User: The target is a DUF3833 family protein from Candidatus Odyssella sp.

Target sequence: MDAISADCARLPAKALGAFAFEEFFLGSIGGSGFVEDRRGRVRRAFTVEMQGYWSGPDFVLDEVFRFRDGEIQRRSWRVTCAGGGRYWAAADDIVGFAEGTAGPGSIRWRYRLLVPVGRRKIAISFDDRMHLMDDGTLLDVSDMRKFGIRVGRLVLALARRP

Starting nanobody, numbered sequentially like the target: QVQLVESGGGVVQTGDSLMLSCTVSGHISSYSIMGWFRQTPRKQREFVAAIITGTGATIYGNSVKGRFTVSRDNAKNMVYLRMNSLKPEDTAVYFCAVRDPDDDSGDGSLSFEYWGQGTQVTVSS

Co-folded model of the target and the binder:
């Protein structure tokens, strides 16, 4: 069986009946969210602005998170189509690479993020489950784990901007 | 079972090029991920590059993007890492690894099942 071509532009996930990450995130995206601790208490609320664009064969997603406490976090993802509704992504604060798996109206991302905790950075595993709603909102619920134990949850609503 | 043997390591100078090879024995699917990692003393293993066996899709760690190229020869069941513009900080033991993407582990992209023994690359100033 021949392998599926991995070029996002050549064989997009949409042609396979799956959520097309590179279509939703192309252009300007905005959103709001919060982080809960393991007991469900809201610890941090934030807004996010994203810009998605093509840079050669890679899709770039620039993110700016603005937390209520004044912290600003920036991340630039390089995203590559891996074929068959699969994506890979890399960023400076990711251990290894992220894997994305798209399905009908959904995409799941798994990765380990270096999160600042005091004066140290701790690798936290994220399992982001994103679902496209009928009104065009992309809702994300992310489980955050350390040593296999859920230490928190992130909830994020994203919408394309005109 | 899958066995992996790296070769091509050695001592080179800053600015040199070197190509590592990984010979794969055993069955791997067209959806398997072939990865290169490196390890220095006292540091966690660092991701270098990966390629999907059949599609040829690649991804690179930020420290090597633009300098390193991963590729595969399906007929020979081999994967390669061409390293250009080498720097002293590239000095490490380089490992080849294989992951089956069907495995839904909680550790995602870091859950490689099969590993080679490694090959030393030393870049002198």
């Amino acid at each position: 069986m021949d392998a599926i071509s991995a070029d996002c532009a050549r064989l997009p996930a949409k042609a396979l009946g799956a959520f097309a990450f590179e279509e939703f995130f192309l252009g300007s995206i905005g959103g709001s969210g919060f982080v809960e601790d393991r007991r469900g208490r809201v610890r941090r609320a934030f807004t996010v602005e994203m810009q998605g664009y093509w840079s050669g064969p890679d899709f770039v997603l620039d993110e700016v998170f603005r937390f209520r406490d004044g912290e600003i976090q920036r991340r630039s993802w390089r995203v590559t189509c891996a074929g068959g509704g699969r994506y890979w992504a890399a960023a400076d604060d990711i251990v290894g690479f992220a894997e994305g798996t798209a399905g009908p109206g959904s995409i799941r991302w798994r990765y380990r993020l270096l999160v600042p905790v005091g004066r140290r950075k701790i690798a936290i595993s994220f399992d982001d489950r994103m679902h496209l709603m009928d009104d065009g909102t992309l809702l994300d619920v992310s489980d955050m784990r350390k040593f296999g134990i859920r230490v928190g949850r992130l909830v994020l609503a994203l919408a394309r901007r005109p | 079972q899958v066995q992996l043997v790296e070769s091509g390591g050695g001592v080179v100078q800053t600015g040199d090029s070197l190509m590592l090879s990984c010979t794969v024995s055993g069955h791997i699917s067209s959806y398997s991920i072939m990865g290169w990692f490196r390890q220095t003393p006292r540091k966690q293993r660092e991701f270098v590059a990966a390629i999907i066996t059949g599609t040829g899709a690649t991804i690179y760690g930020n420290s090597v993007k633009g300098r390193f190229t991963v590729s595969r020869d399906n007929a020979k069941n081999m994967v390669y890492l061409r390293m250009n513009s080498l720097k002293p900080e590239d000095t490490a033991v380089y490992f080849c690894a294989v992951r089956d993407p069907d495995d839904d582990s909680g550790d995602g992209s870091l859950s490689f099942e099969y590993w080679g023994q490694g090959t030393q690359v030393t870049v002198s100033s």

Model: All structures and binding outcomes here come from a prediction model and are not measurements.

User: Is a candidate with binder changes Ile33→Trp, Gly54→Tyr and Ile59→Trp better, worse or the same at binding compared with the starting parent?

Model: Far worse, by prediction. In the parent, both isoleucines rest against target Trp88, with Ile59 also reaching Ala89, Ala90 and Phe97; Gly54 makes no lasting contact. The candidate cannot be placed reliably. Three added aromatics may crowd the interface, but their effects are inseparable.

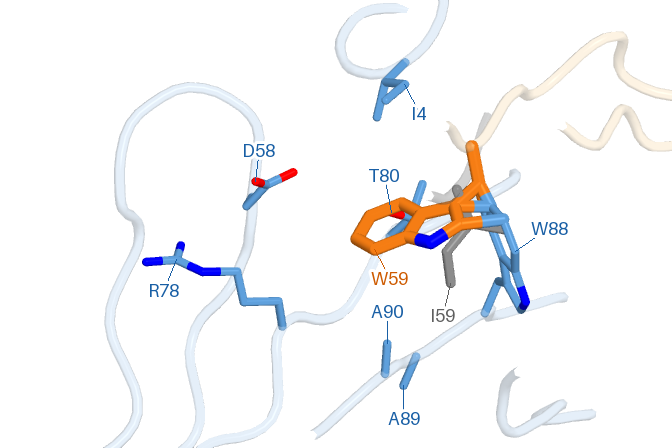
Ile59→Trp near target Trp88, Ala89 and Ala90, with the old side chain gray, the new one orange and target residues blue. Dashes in these pictures mark polar contacts in a single prediction; the discussion ignores those that don't recur across predictions.

User: Choose a label for Ile33→Thr, Asp104→Ile and Phe112→Leu together: beneficial, detrimental or neutral.

Model: Strongly detrimental, as modelled, with no dependable binding position. The changes shrink two hydrophobic contacts, binder Ile33 on target Trp88 and binder Phe112 on target Phe97, and remove an acid that grazes target Arg108. Any could contribute.

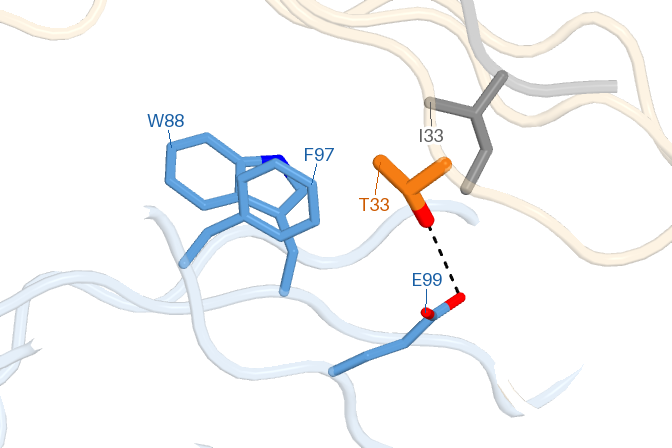
Ile33→Thr beside target Trp88 and Phe97.

User: Briefly, how does Ile33→Tyr alone change binding?

Model: It erodes predicted binding. Isoleucine in this CDR1 position lies against target Trp88, whereas tyrosine leaves the docking uncertain. The space may suit a compact side chain better than a long aromatic one.

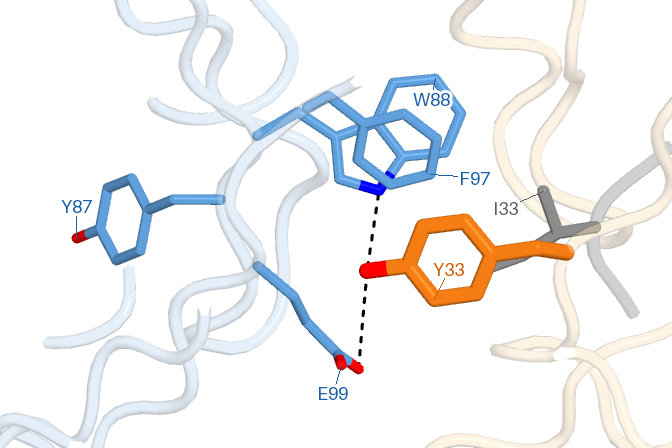
Ile33→Tyr near target Trp88, Phe97 and Glu99.

User: Does binding get worse or better with Ile52→Asn, Thr55→Tyr and Pro101→Tyr?

Model: Much better, the prediction says. In CDR2, Asn52 keeps isoleucine's contact with target Trp88 and hydrogen-bonds to the backbone of Ala82, where isoleucine only packed. Thr55 skimmed Ala82, while Tyr55 lies over target Gly83 and Gly84, whose lack of side chains lets a ring approach closely.

In CDR3, Pro101 hardly reached target Arg86; Tyr101 leans on it and hydrogen-bonds to both Arg86 and Glu99. Binder Ala50 loses its contact with Trp88. No single change can take the credit, and all three enter the new parent.

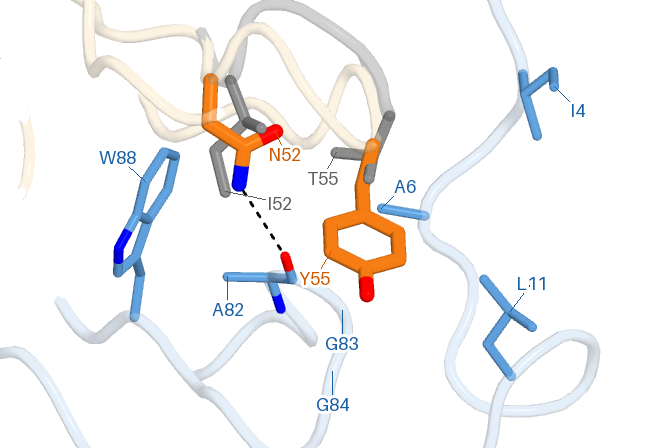
Thr55→Tyr and Ile52→Asn near target Ala82, Gly83, Gly84 and Trp88.

User: Does Ile51→Tyr improve complementarity with the target?

Model: No, predicted binding worsens sharply, and no convincing complex forms. Binder Ile51 only brushes target Trp88, so its contacts explain little. This position usually faces into the nanobody, where tyrosine might distort CDR2.

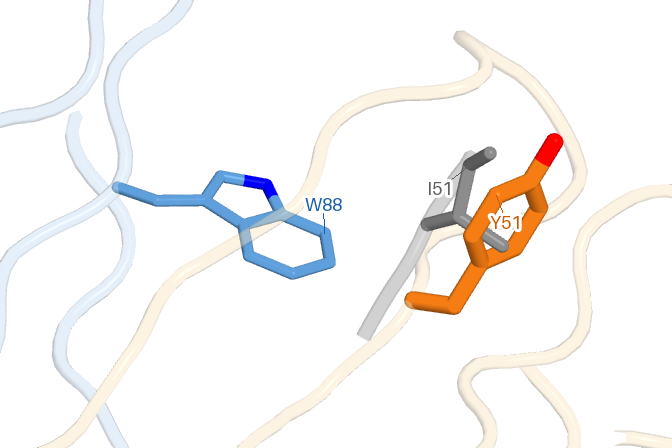
Ile51→Tyr near target Trp88.

User: Are Asn52→Ser, Tyr55→Ser and Leu110→Asp together better, worse or the same as the parent?

Model: Far worse in the model, with no settled placement. Serine may be too short to replace either Asn52's bond to target Ala82 or Tyr55's cover over Gly83 and Gly84. Binder Leu110, now only skimming target Arg112, also becomes charged, so the cause stays open.

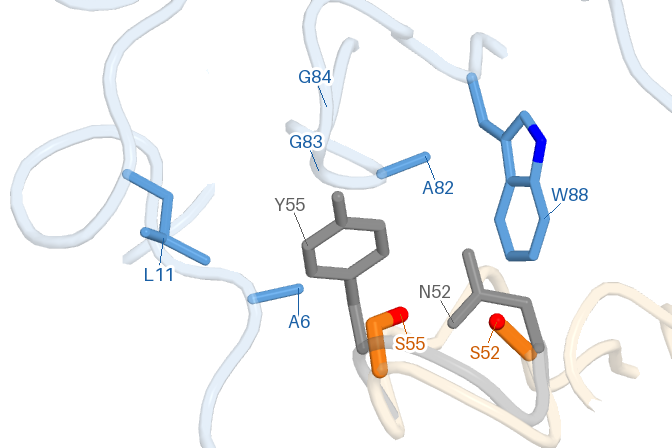
Tyr55→Ser and Asn52→Ser, overlaid on the parent's pose, near target Ala82, Gly83 and Trp88.

User: Is Thr58→Trp beneficial, detrimental or neutral?

Model: Heavily detrimental, by prediction. Binder Thr58 lightly touches target Thr80 and Trp88, and with tryptophan the binding position becomes unclear. Those faint contacts do not explain the loss, though the bulk might disturb neighbouring Ile59.

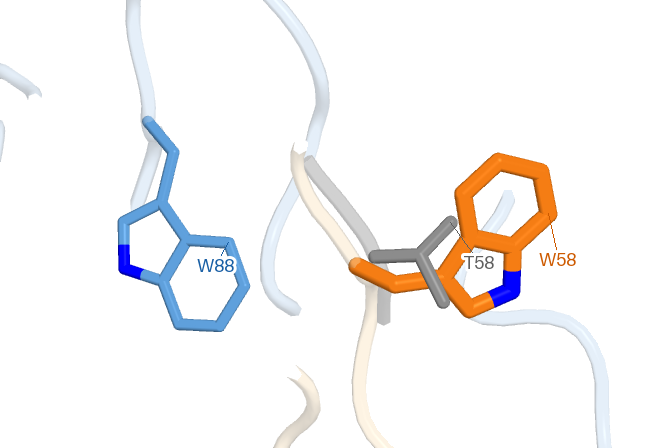
Thr58→Trp, overlaid on the parent's pose, near target Trp88.

User: What do Thr58→Ile, Gly106→Arg and Ser109→Lys do to binding?

Model: They erode modelled binding severely, leaving no reliable arrangement. The original residues graze the target: Thr58 at Thr80 and Trp88, Gly106 at Arg110, and Ser109 at Glu99. Two added positive charges near target Arg110 could be repelled, but that is not isolated here.

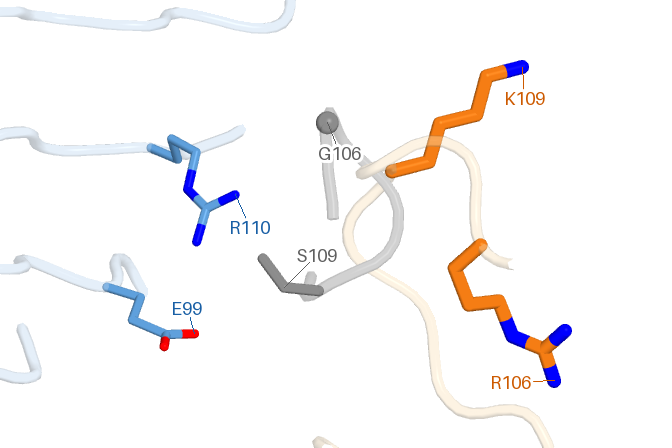
Ser109→Lys and Gly106→Arg, overlaid on the parent's pose, near target Glu99 and Arg110.

User: Which way does binding go with Asn52→Pro, Gly56→Arg and Phe112→Ile?

Model: Much worse, most likely, as the model cannot settle on a complex. Proline cannot donate Asn52's hydrogen bond to target Ala82. Binder Gly56 and Phe112 have no persistent contact in this parent, though replacing them could reshape their loops.

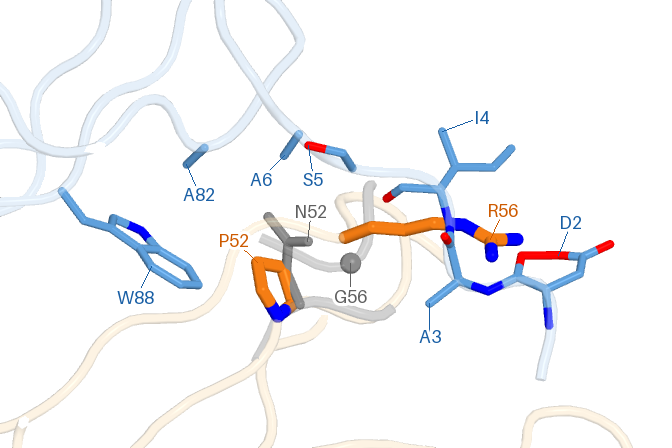
Asn52→Pro and Gly56→Arg, overlaid on the parent's pose, near target Ala82 and Trp88.

User: Does Tyr55→Leu improve the fit?

Model: No, computed binding worsens. Tyrosine covers target Gly83 and Gly84, while leucine reaches only Gly83. This suggests that the glycine turn favors a broad, flat ring over a branched hydrophobic group.

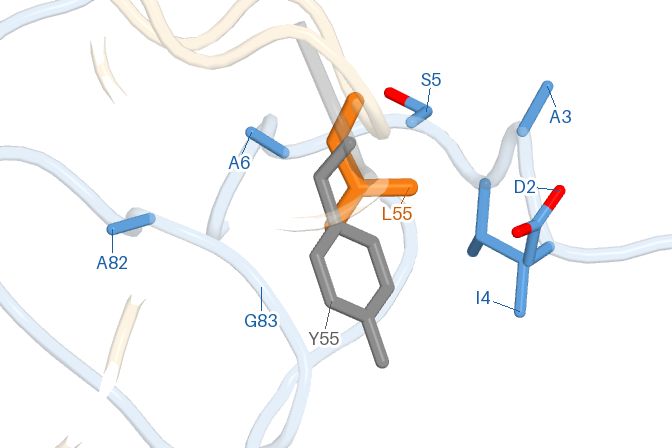
Tyr55→Leu near target Ala82 and Gly83.

User: Is Ile51→Lys better, worse or the same?

Model: Far worse, as predicted, with the docking unresolved. Again, Ile51's faint contact with target Trp88 offers little explanation. Since tyrosine also fares badly, isoleucine probably supports the binder's own structure.

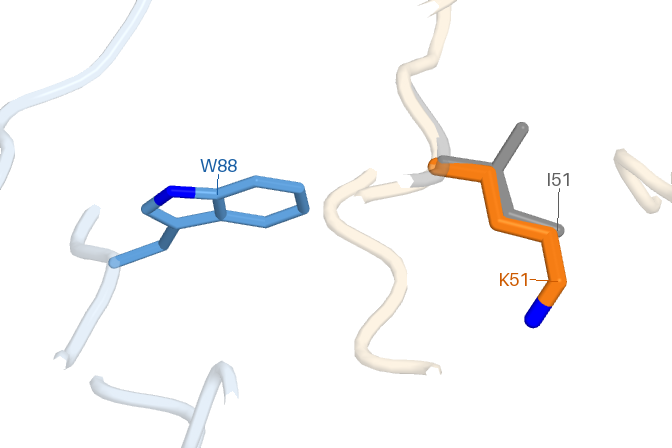
Ile51→Lys, overlaid on the parent's pose, near target Trp88.

User: Which label suits Ile51→Leu, Tyr55→Ala and Thr58→Ala: beneficial, detrimental or neutral?

Model: Very detrimental in the prediction, which offers no trustworthy placement. Alanine removes the ring over target Gly83 and Gly84, while the other changes alter residues at the edge of target Trp88. Whether leucine alone is tolerated at binder position 51 remains unknown.

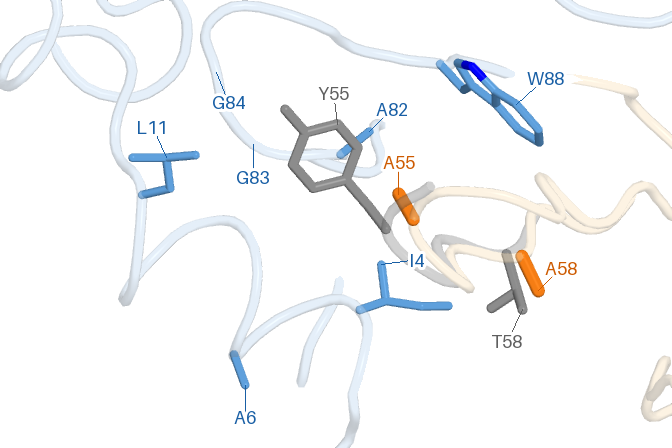
Tyr55→Ala and Thr58→Ala near target Gly83, Gly84 and Trp88.

User: How does Asn52→Trp affect binding?

Model: It greatly erodes predicted binding. Asparagine fits against target Trp88 while bonding to the Ala82 backbone; tryptophan yields no clear complex. The site probably needs a small side chain with a well-placed donor.

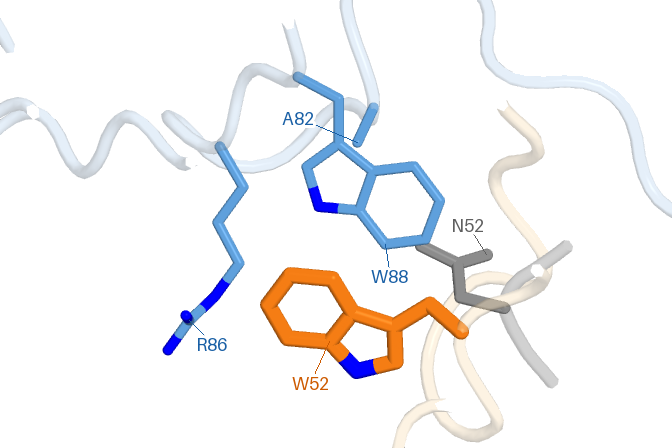
Asn52→Trp near target Ala82, Arg86 and Trp88.

User: Is binding worse or better with Leu110→Val?

Model: Better, according to the model. In CDR3, leucine made only glancing contact with target Arg112, whereas valine settles against target Phe97 and Glu99. Binder Tyr55 also gains a backbone hydrogen bond with target Arg10. The shorter side chain may let the whole binder seat more closely. Val110 joins the parent.

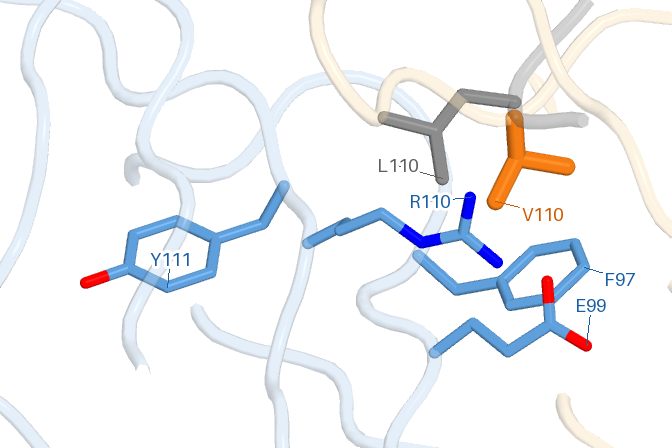
Leu110→Val near target Phe97, Glu99 and Arg110.

User: Do Ala50→Tyr, Tyr55→His and Gly108→Asp improve complementarity?

Model: No, binding is expected to worsen greatly, and the placement becomes unreliable. In the parent, Ala50 touches target Phe97; Tyr55 bonds with target Arg10 and covers Leu11, Gly83 and Gly84; and Gly108 skims target Arg110 and Tyr111. Crowding, a smaller ring or lost loop flexibility could each matter.

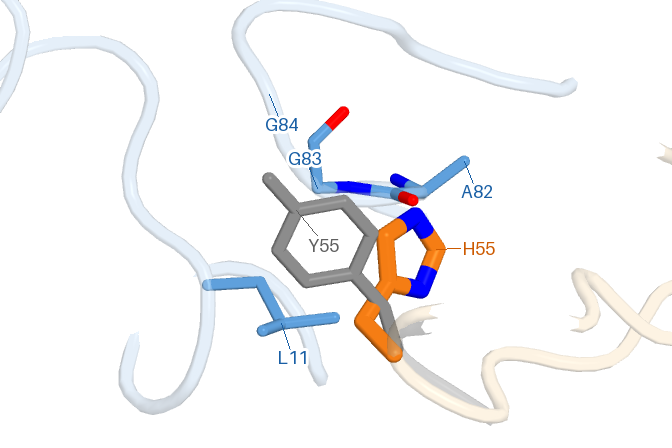
Tyr55→His, overlaid on the parent's pose, near target Leu11, Gly83 and Gly84.

User: Is a candidate with Asn52→Leu, Asp107→Trp and Phe112→His better, worse or the same?

Model: Far worse, by prediction, with no well-defined complex. Leucine cannot make Asn52's hydrogen bond to target Ala82. Meanwhile, a bulky ring replaces Asp107 against target Ser125, and a polar one replaces Phe112 at the fringe of target Phe97. Their shares of the loss are unknown.

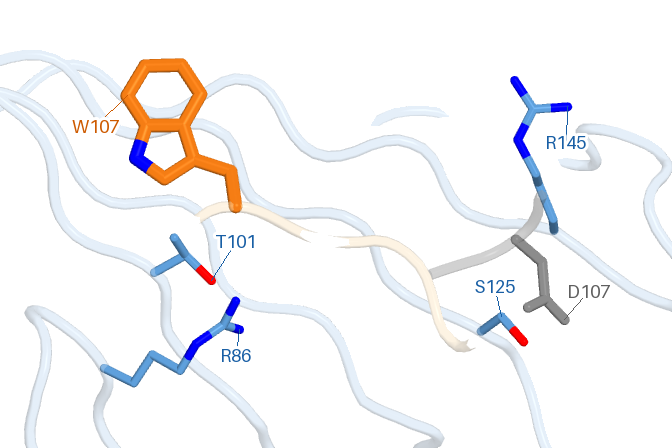
Asp107→Trp, overlaid on the parent's pose, near target Ser125 and Arg145.

User: How would you label Tyr31→Glu, Ile33→Pro and Ser111→Glu: beneficial, detrimental or neutral?

Model: Beneficial, as modelled. Binder Tyr31 and Ser111 had no consistent contacts, but Glu31 now packs and forms a salt bridge with target Arg86, and Glu111 does likewise with target Arg112. Pro33's compact ring keeps isoleucine's contact with target Trp88 and adds Phe97.

Binder Tyr101 now lies against target Arg86 and Glu99 and hydrogen-bonds to Trp88. Binder Asp102 no longer sits close to the like-charged Glu99, although Val110 loses its contact with Phe97. Charge pairing plausibly helps, but the gain belongs to all three changes together, and they carry forward.

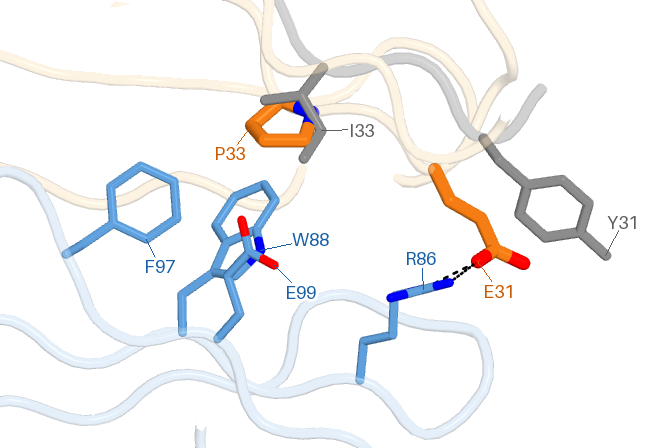
Ile33→Pro and Tyr31→Glu near target Arg86, Trp88 and Phe97.

User: What does Tyr101→Leu do to binding?

Model: It erodes predicted binding substantially. Leucine scarcely reaches target Arg86 and Glu99 and has no hydroxyl to bond with Trp88. The binder shifts: Ala50 gains contact with target Trp88 and Val110 with Phe97, but Tyr55 and Gly106 lose their backbone hydrogen bonds with target Arg10 and Arg108. Tyrosine appears to anchor the orientation, so the parent stays.

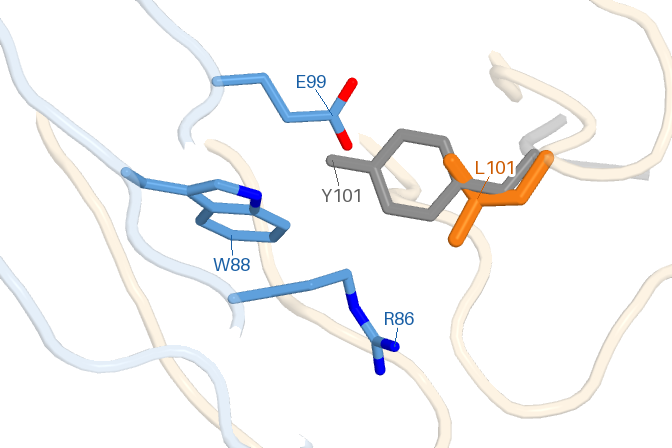
Tyr101→Leu near target Arg86, Trp88 and Glu99.

User: Which design is best overall?

Model: The one carrying Tyr31→Glu, Ile33→Pro, Ile52→Asn, Thr55→Tyr, Pro101→Tyr, Leu110→Val and Ser111→Glu. It is predicted to bind far better than the start, and its interface is modelled with confidence.

Final sequence: QVQLVESGGGVVQTGDSLMLSCTVSGHISSESPMGWFRQTPRKQREFVAAINTGYGATIYGNSVKGRFTVSRDNAKNMVYLRMNSLKPEDTAVYFCAVRDYDDDSGDGSVEFEYWGQGTQVTVSS

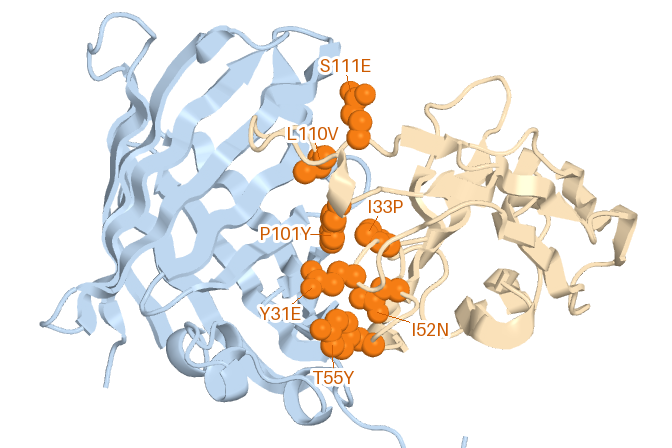
The final complex, with the target pale blue, the binder pale orange and side chains that differ from the start as orange spheres.

User: What does this target want from a binder?

Model: The predictions favor close, mostly hydrophobic packing around target Trp88 and Phe97, supplied by binder Pro33, Phe47, Ala50, Ala57, Ile59 and Phe112. Beside that patch, they favor a small hydrogen-bond donor, Asn52, for the target's Ala82 backbone, and compact Val110 against target Glu99 and Arg110.

Tyrosine outperforms leucine in the model at two binder positions: 55, over target Leu11, Ala82 and Gly83, and 101, between target Arg86, Trp88 and Glu99.

Around this centre, the favored design pairs opposite charges. Binder Glu31, Asp104 and Glu111 meet target Arg86, Arg110 and Arg112 respectively, while binder Arg99 and Lys65 meet target Glu99 and Asp58. In the framework, Asn62 and the Tyr60 backbone hydrogen-bond to target Arg78, with Asn62 also reaching Asp92. These contacts are not tested individually.

The predictions argue against large aromatics at binder positions 33, 52 and 58, against tyrosine or lysine in place of Ile51, and against giving up Tyr55 or Tyr101. More tentatively, they discourage extra positive charge in CDR3 near the target's arginines.